The binder covers a surface built mostly from beta strands, with a few adjoining loop residues, on a DUF695 domain-containing protein from Gammaproteobacteria. The binder is a nanobody, numbered sequentially along its chain. All structures and binding effects here are computed rather than measured.

Target: MTQYFQVHQDKFKQLASVACSLKATLNTKFHRYWIDTAEQYPAEVAPLLKQLDQLLEDIDKEDMALLQEGTAECSLIVAEWSVFFAGEGSYMIYSYQPAAIAEFNADIHLEKNRNTTERIHFTKALADGWYIEYLNEP

Starting nanobody: EVQLVESGGGLVQAGGSLRLSCVASGITSGTVDMAWYRQPPGNERDWVATIFAGIKFIADSVKGRFTVSRDNAKNTLYLQMNSLEPEDTATYYCWDDHEQIWGQGTLVTVSS

Structure prediction before any mutation:
Amino acid sequence: MTQYFQVHQDKFKQLASVACSLKATLNTKFHRYWIDTAEQYPAEVAPLLKQLDQLLEDIDKEDMALLQEGTAECSLIVAEWSVFFAGEGSYMIYSYQPAAIAEFNADIHLEKNRNTTERIHFTKALADGWYIEYLNEP
Amino acid sequence: EVQLVESGGGLVQAGGSLRLSCVASGITSGTVDMAWYRQPPGNERDWVATIFAGIKFIADSVKGRFTVSRDNAKNTLYLQMNSLEPEDTATYYCWDDHEQIWGQGTLVTVSS
């Protein structure tokens, strides 16, 4: 995830700008956006949607969440993977401007060091307001 | 055709609890992401909670009091509302962002 982000860092930066412009225009606290759904939106946002679709496709993604979280006017979630059943499971995501920072500690949070029998939450800073966020709910 | 049906609303005293359900039907993929919104009397609809890719999101105004969950086998989204306050009085709606559809709503009234 870190190396993938570094390769696509300009795409993630543009994604944040375009997606947050869309969120502001929609004036929404939470919105899940899917690519190729321009018909479901006002015509005035069509240029933003075209850019957003291309940016998401460039990073091999089909959707994202736009939200307001904590003090940030715009926060974004791009899921890498998630496995949940009956409220237990884990996820790994790209998070833009998350409300809660759970400090990353390599001694306990690197994959080889994780104890997945316990609840684990961390945010690892990337760049431009982006983080890797992991949660495990045993 | 996707249909969303909410249930579980009613009259409850302040400090009480309710559990709302939203059942999705007509969905063949099994991956319908659903959200809860509420519309207080005389106000706009406001986002309450979502499950996105298994990740739970709760609006700041109700964090610590409300929880969201999903039963994938029943294609049902739940909203557990605890420590209810009069300002939680609203019609609660289920929403599917992909299909851009609303349910009929279920009224929650919290008395002081």

## Mutant 1: I55K

Q: Would I55K, in CDR2, make the binder better?

A: Probably, yes. Ile55 rests against the target's Tyr91. Lysine keeps that contact and adds a salt bridge to the target's Glu133, which likely outweighs small losses elsewhere. The replacement is carried forward.

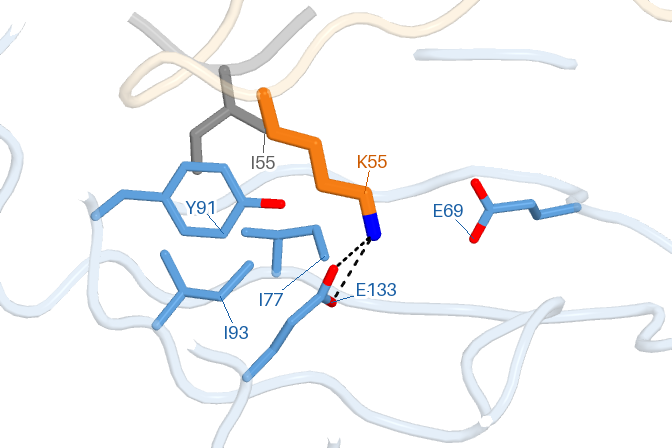
I55K near the target's Tyr91 and Glu133, with the old side chain gray, the new one orange and target residues blue. Only one of the repeated predictions is pictured each time, with dashes for its possible hydrogen bonds; the text follows the consensus of the predictions, so the two can differ.

## Mutant 2: G54F

Q: Does G54F, in CDR2, exceed, retain or fall short of the binding of the best design so far?

A: It is predicted to retain it. Gly54 only grazes the target, whereas phenylalanine lies against its Phe84, Gly89 and Tyr91. Hydrogen bonds to the target's Ser82 and the backbone of Phe84 disappear, perhaps cancelling the gain.

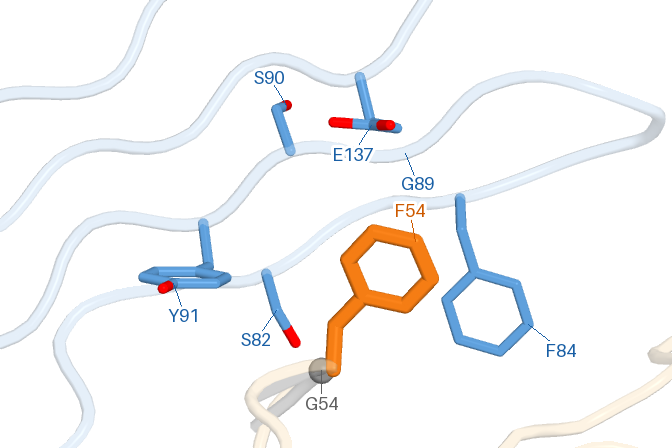
G54F with the target's Ser82, Phe84, Gly89 and Tyr91.

## Mutant 3: T50M

Q: Does T50M, in CDR2, bind more tightly than the best design so far?

A: No; predicted binding is far weaker. Thr50 touches the target's Phe30, and with methionine no reliable complex emerges. The longer side chain may not fit.

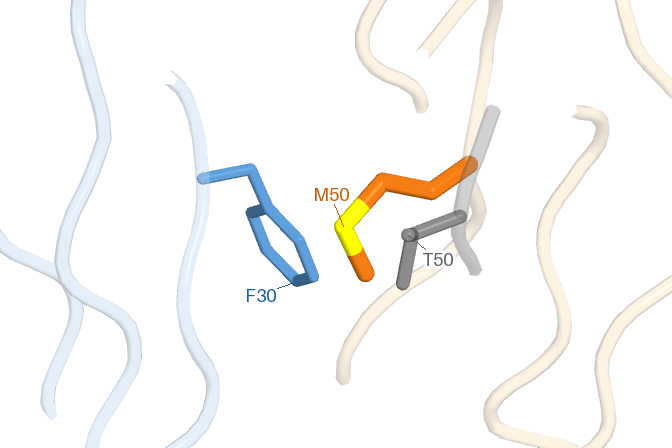
T50M with the target's Phe30.

## Mutant 4: F57Y

Q: Would F57Y, in CDR2, outcompete the best design so far?

A: No, it is predicted to lose badly. Both rings touch the target's Phe30, Leu67 and Ile77, so the contacts do not explain the drop. The added hydroxyl may be unwelcome on this hydrophobic patch.

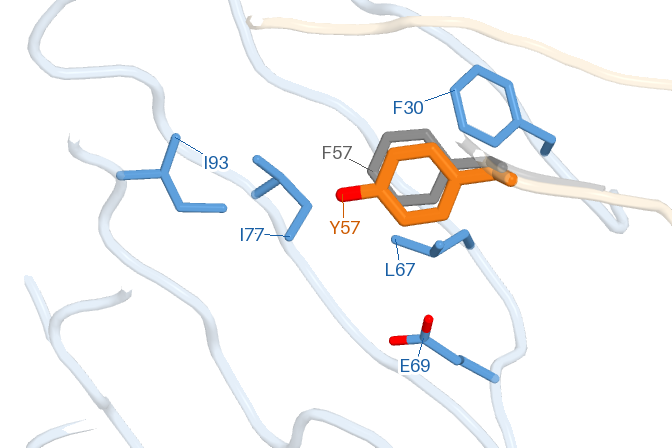
F57Y with the target's Phe30, Leu67 and Ile77.

## Mutant 5: A53L

Q: In which direction does A53L, in CDR2, push binding?

A: Downward, by prediction. Ala53 makes a backbone hydrogen bond to the target's Ser82. Leucine instead meets the target's Ile77, Tyr91 and Ile93, and the pose shifts. The binder's Asp33 loses its packing against the target's Arg32, and Lys55 leaves Tyr91. The extra bulk seems to unseat its neighbours.

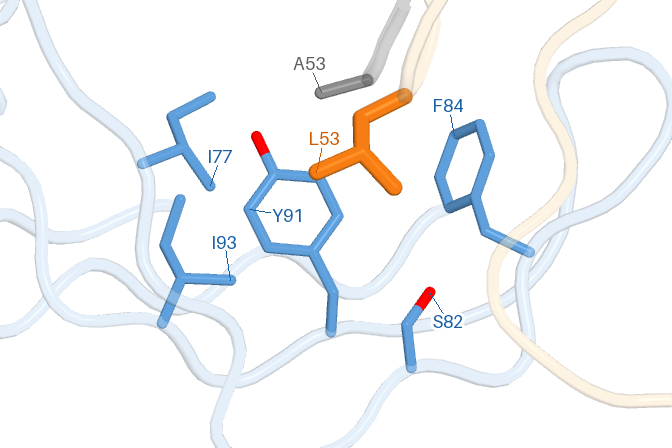
A53L with the target's Ile77, Tyr91 and Ile93, the old binder laid onto the new pose.

## Mutant 6: D97T

Q: Is D97T, in CDR3, a stronger binder?

A: No, it is expected to bind about as well. Asp97 touches the target's Arg32 and hydrogen-bonds to its Trp34, while threonine only brushes them. Those contacts appear dispensable, though a new hydrogen bond from the binder's Gln100 to the target's Gln40 may compensate.

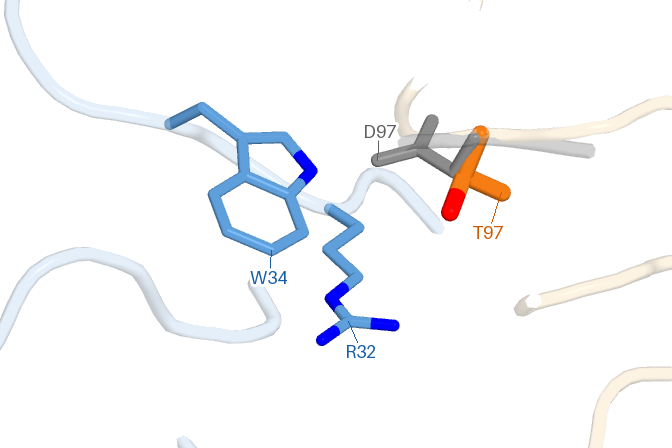
D97T with the target's Arg32 and Trp34.

## Mutant 7: G54A

Q: Would G54A make the binder better?

A: Probably, yes. Where glycine hardly reaches, alanine settles against the target's Phe84 and Gly89. The binder's Ile51 and Arg70 also meet Phe84, and its Lys56 hydrogen-bonds to the backbone of the target's Gly87. The bond to Ser82 goes, but unlike with phenylalanine, the one to Phe84 survives, which may explain the difference. G54A joins I55K.

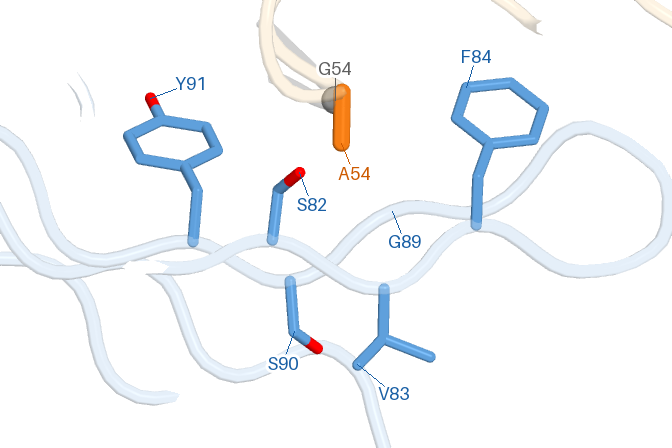
G54A with the target's Ser82, Phe84 and Gly89.

## Mutant 8: H98R

Q: Does H98R, in CDR3, exceed, retain or fall short of the binding of the best design so far?

A: It is predicted to retain it. Histidine and arginine both lie against the target's Trp34, and the positive charge finds no new partner.

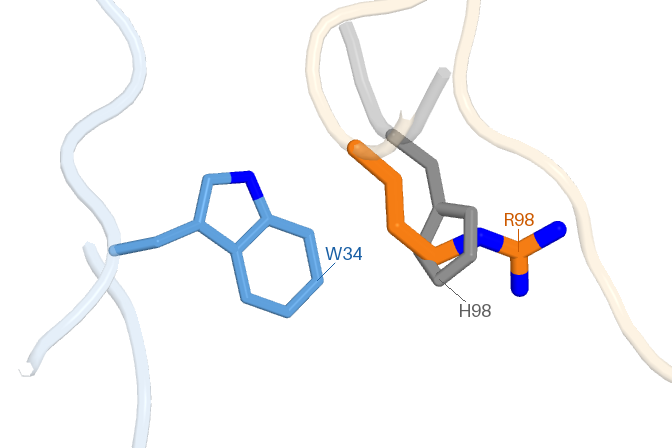
H98R with the target's Trp34.

## Mutant 9: F57L

Q: Does F57L bind more tightly than the best design so far?

A: Yes, it is predicted to. Leucine gives up the target's Phe30 but keeps Leu67 and Ile77. The binder's Asp60 regains a hydrogen bond to the backbone of the target's Gly70, while Lys56 loses its bond to Gly87. Given the tyrosine result, a compact, nonpolar side chain seems to fit best. F57L is carried forward too.

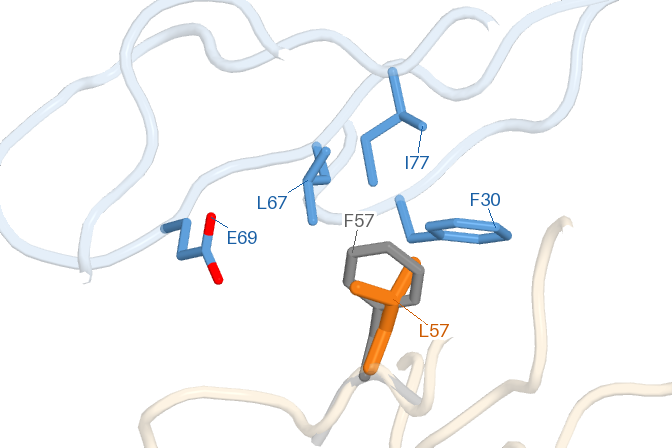
F57L with the target's Phe30, Leu67 and Ile77.

## Mutant 10: V32F

Q: Would V32F, in CDR1, outcompete the best design so far?

A: Plausibly not; they look evenly matched in the prediction. Neither valine nor phenylalanine holds a lasting contact with the target. The binder's His98 slips off the target's Trp34 at no apparent cost.

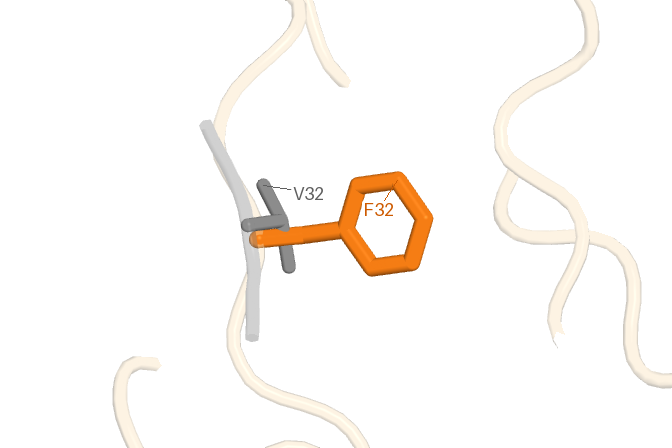
V32F, with no target residue close enough to draw.

## Mutant 11: F52W

Q: In which direction does F52W, in CDR2, push binding?

A: Downward, in the model. Phe52 nestles among the target's Arg32, Asp63, Met64, Ala65 and Ile77. Tryptophan keeps them all and adds Ala79, so lost contacts are not the explanation. The larger ring may crowd the site.

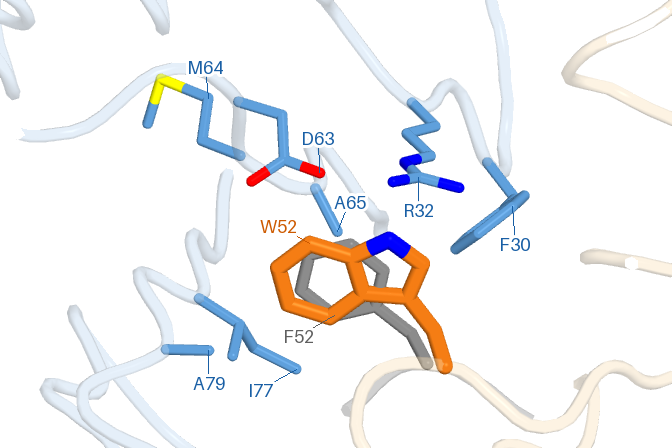
F52W with the target's Arg32, Met64, Ala65 and Ala79.

## Mutant 12: H98R

Q: Is H98R a stronger binder now that F57L is present?

A: No, it is again expected to bind about as well. Arginine simply takes over histidine's contact with the target's Trp34.

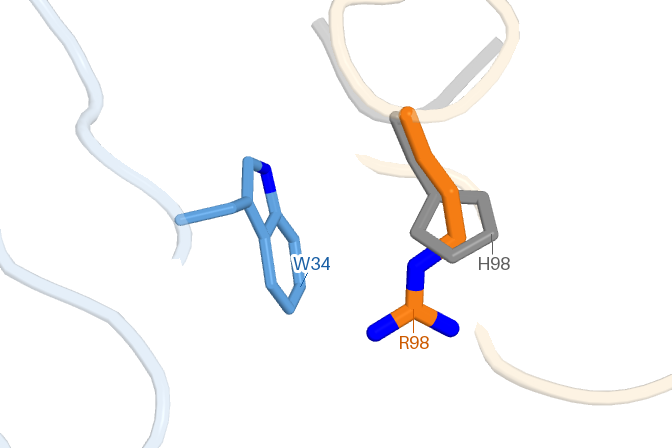
H98R beside the target's Trp34.

## Mutant 13: F52R

Q: Would F52R make the binder better?

A: Probably not; it looks far worse. No dependable pose is found. Arginine removes the ring that sits against the target's Met64, Ala65 and Ile77, and its charge may be repelled by the target's Arg32.

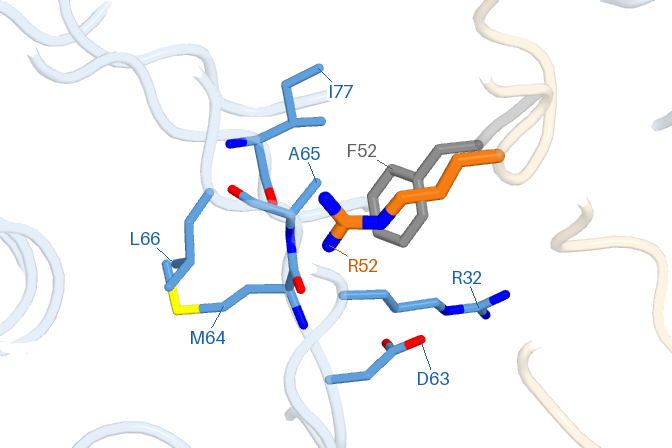
F52R laid onto the earlier design's pose, with the target's Arg32, Asp63, Met64 and Ile77.

## Mutant 14: D97G

Q: Does D97G exceed, retain or fall short of the binding of the best design so far?

A: It is predicted to retain it. Glycine drops aspartate's contact with the target's Arg32 and only skims Trp34. Together with the threonine result, this suggests the side chain contributes little.

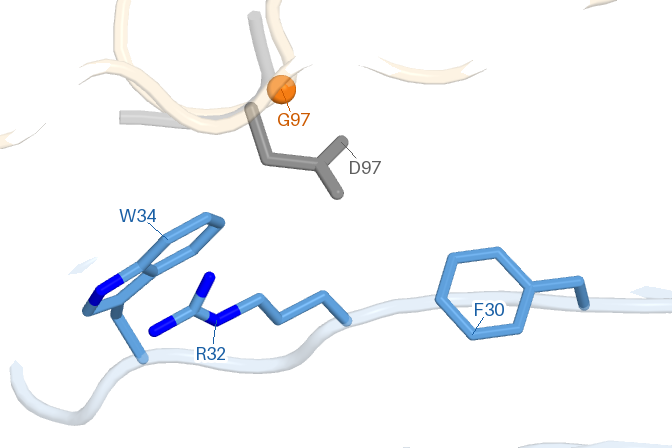
D97G with the target's Arg32 and Trp34.

## Mutant 15: F52Y

Q: Does F52Y bind more tightly than the best design so far?

A: No, predicted binding is essentially unchanged. Tyrosine keeps phenylalanine's contacts with the target's Arg32, Met64, Ala65 and Ile77, and hydrogen-bonds to its Asp63. The ring size is preserved and the hydroxyl has a partner, which may be why it is tolerated here and not at binder position 57.

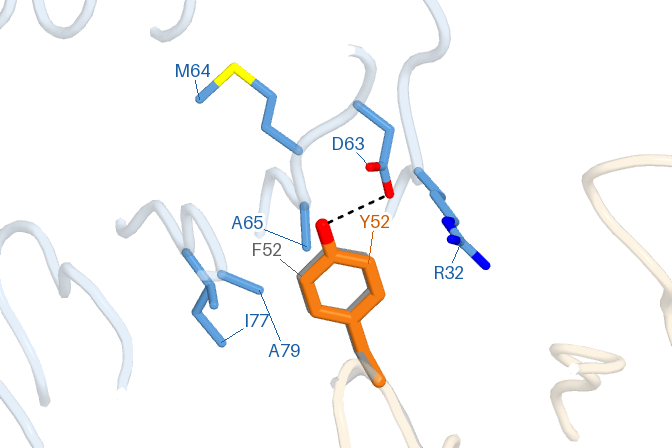
F52Y with the target's Arg32, Asp63, Met64 and Ala65.

## Mutant 16: K55Q

Q: Would K55Q outcompete the best design so far?

A: No, it is predicted to lose heavily, with no convincing placement on the target. Neutral, shorter glutamine cannot reproduce lysine's salt bridge to the target's Glu133. Isoleucine lacked that bridge too yet still docked, so nonpolar contact with the target's Tyr91 probably also matters.

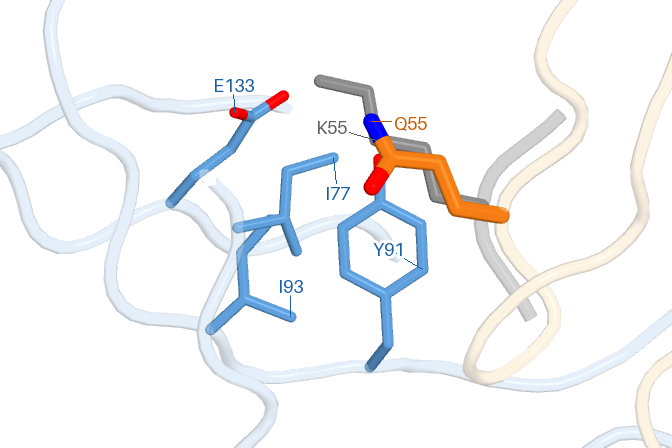
K55Q with the target's Tyr91 and Glu133.

## Mutant 17: D33Q

Q: In which direction does D33Q, in CDR1, push binding?

A: Sharply downward, by prediction. Asp33 forms a salt bridge with the target's Arg32, and glutamine yields no trustworthy complex. Losing the negative charge is the likely cause, though added length may contribute.

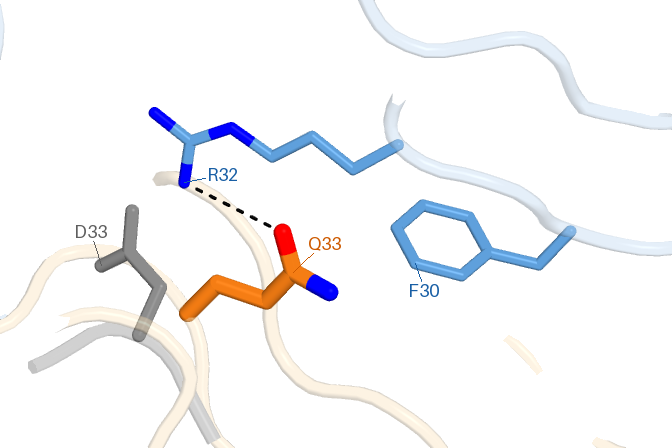
D33Q with the target's Phe30 and Arg32.

## Mutant 18: A54E

Q: Is A54E a stronger binder?

A: No, it is expected to bind about as well. Glutamate keeps alanine's contacts with the target's Phe84 and Gly89, and trades Tyr91 for Ser82 and Val83. Its charge gains no salt bridge, and the binder's Arg70 leaves Phe84. The site appears to have room for larger side chains without rewarding them.

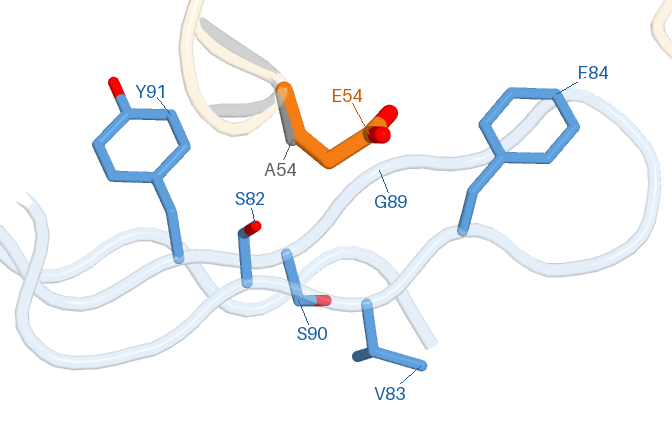
A54E with the target's Ser82, Val83, Phe84 and Gly89.

## What the target wants

The best design overall carries I55K/G54A/F57L and is predicted to bind far better than the starting nanobody.

Final nanobody: EVQLVESGGGLVQAGGSLRLSCVASGITSGTVDMAWYRQPPGNERDWVATIFAAKKLIADSVKGRFTVSRDNAKNTLYLQMNSLEPEDTATYYCWDDHEQIWGQGTLVTVSS

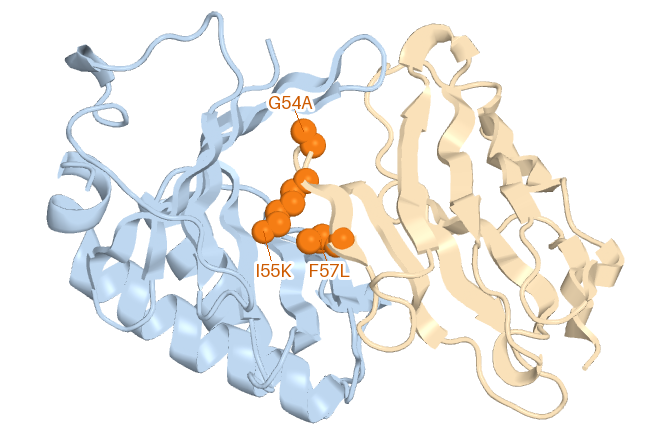
The whole final complex, with the target pale blue, the binder pale orange and side chains that differ from the start as orange spheres.

The predictions favor an interface carried by CDR2 and anchored by complementary charges: the binder's Asp33 against the target's Arg32, and Lys55 against its Glu133 and Tyr91. Binder position 52 suits phenylalanine or tyrosine. Position 57 prefers leucine against the target's Leu67 and Ile77, and alanine is enough at 54 to engage the target's Phe84. Binder positions 32, 97 and 98 tolerate the replacements tried but gain nothing from them.

The predictions argue against neutralizing the binder's Asp33 or Lys55, enlarging its Thr50 or Ala53, placing tryptophan or arginine at 52, and using tyrosine at 57. On this surface they favor matched charges and a snug fit over added bulk.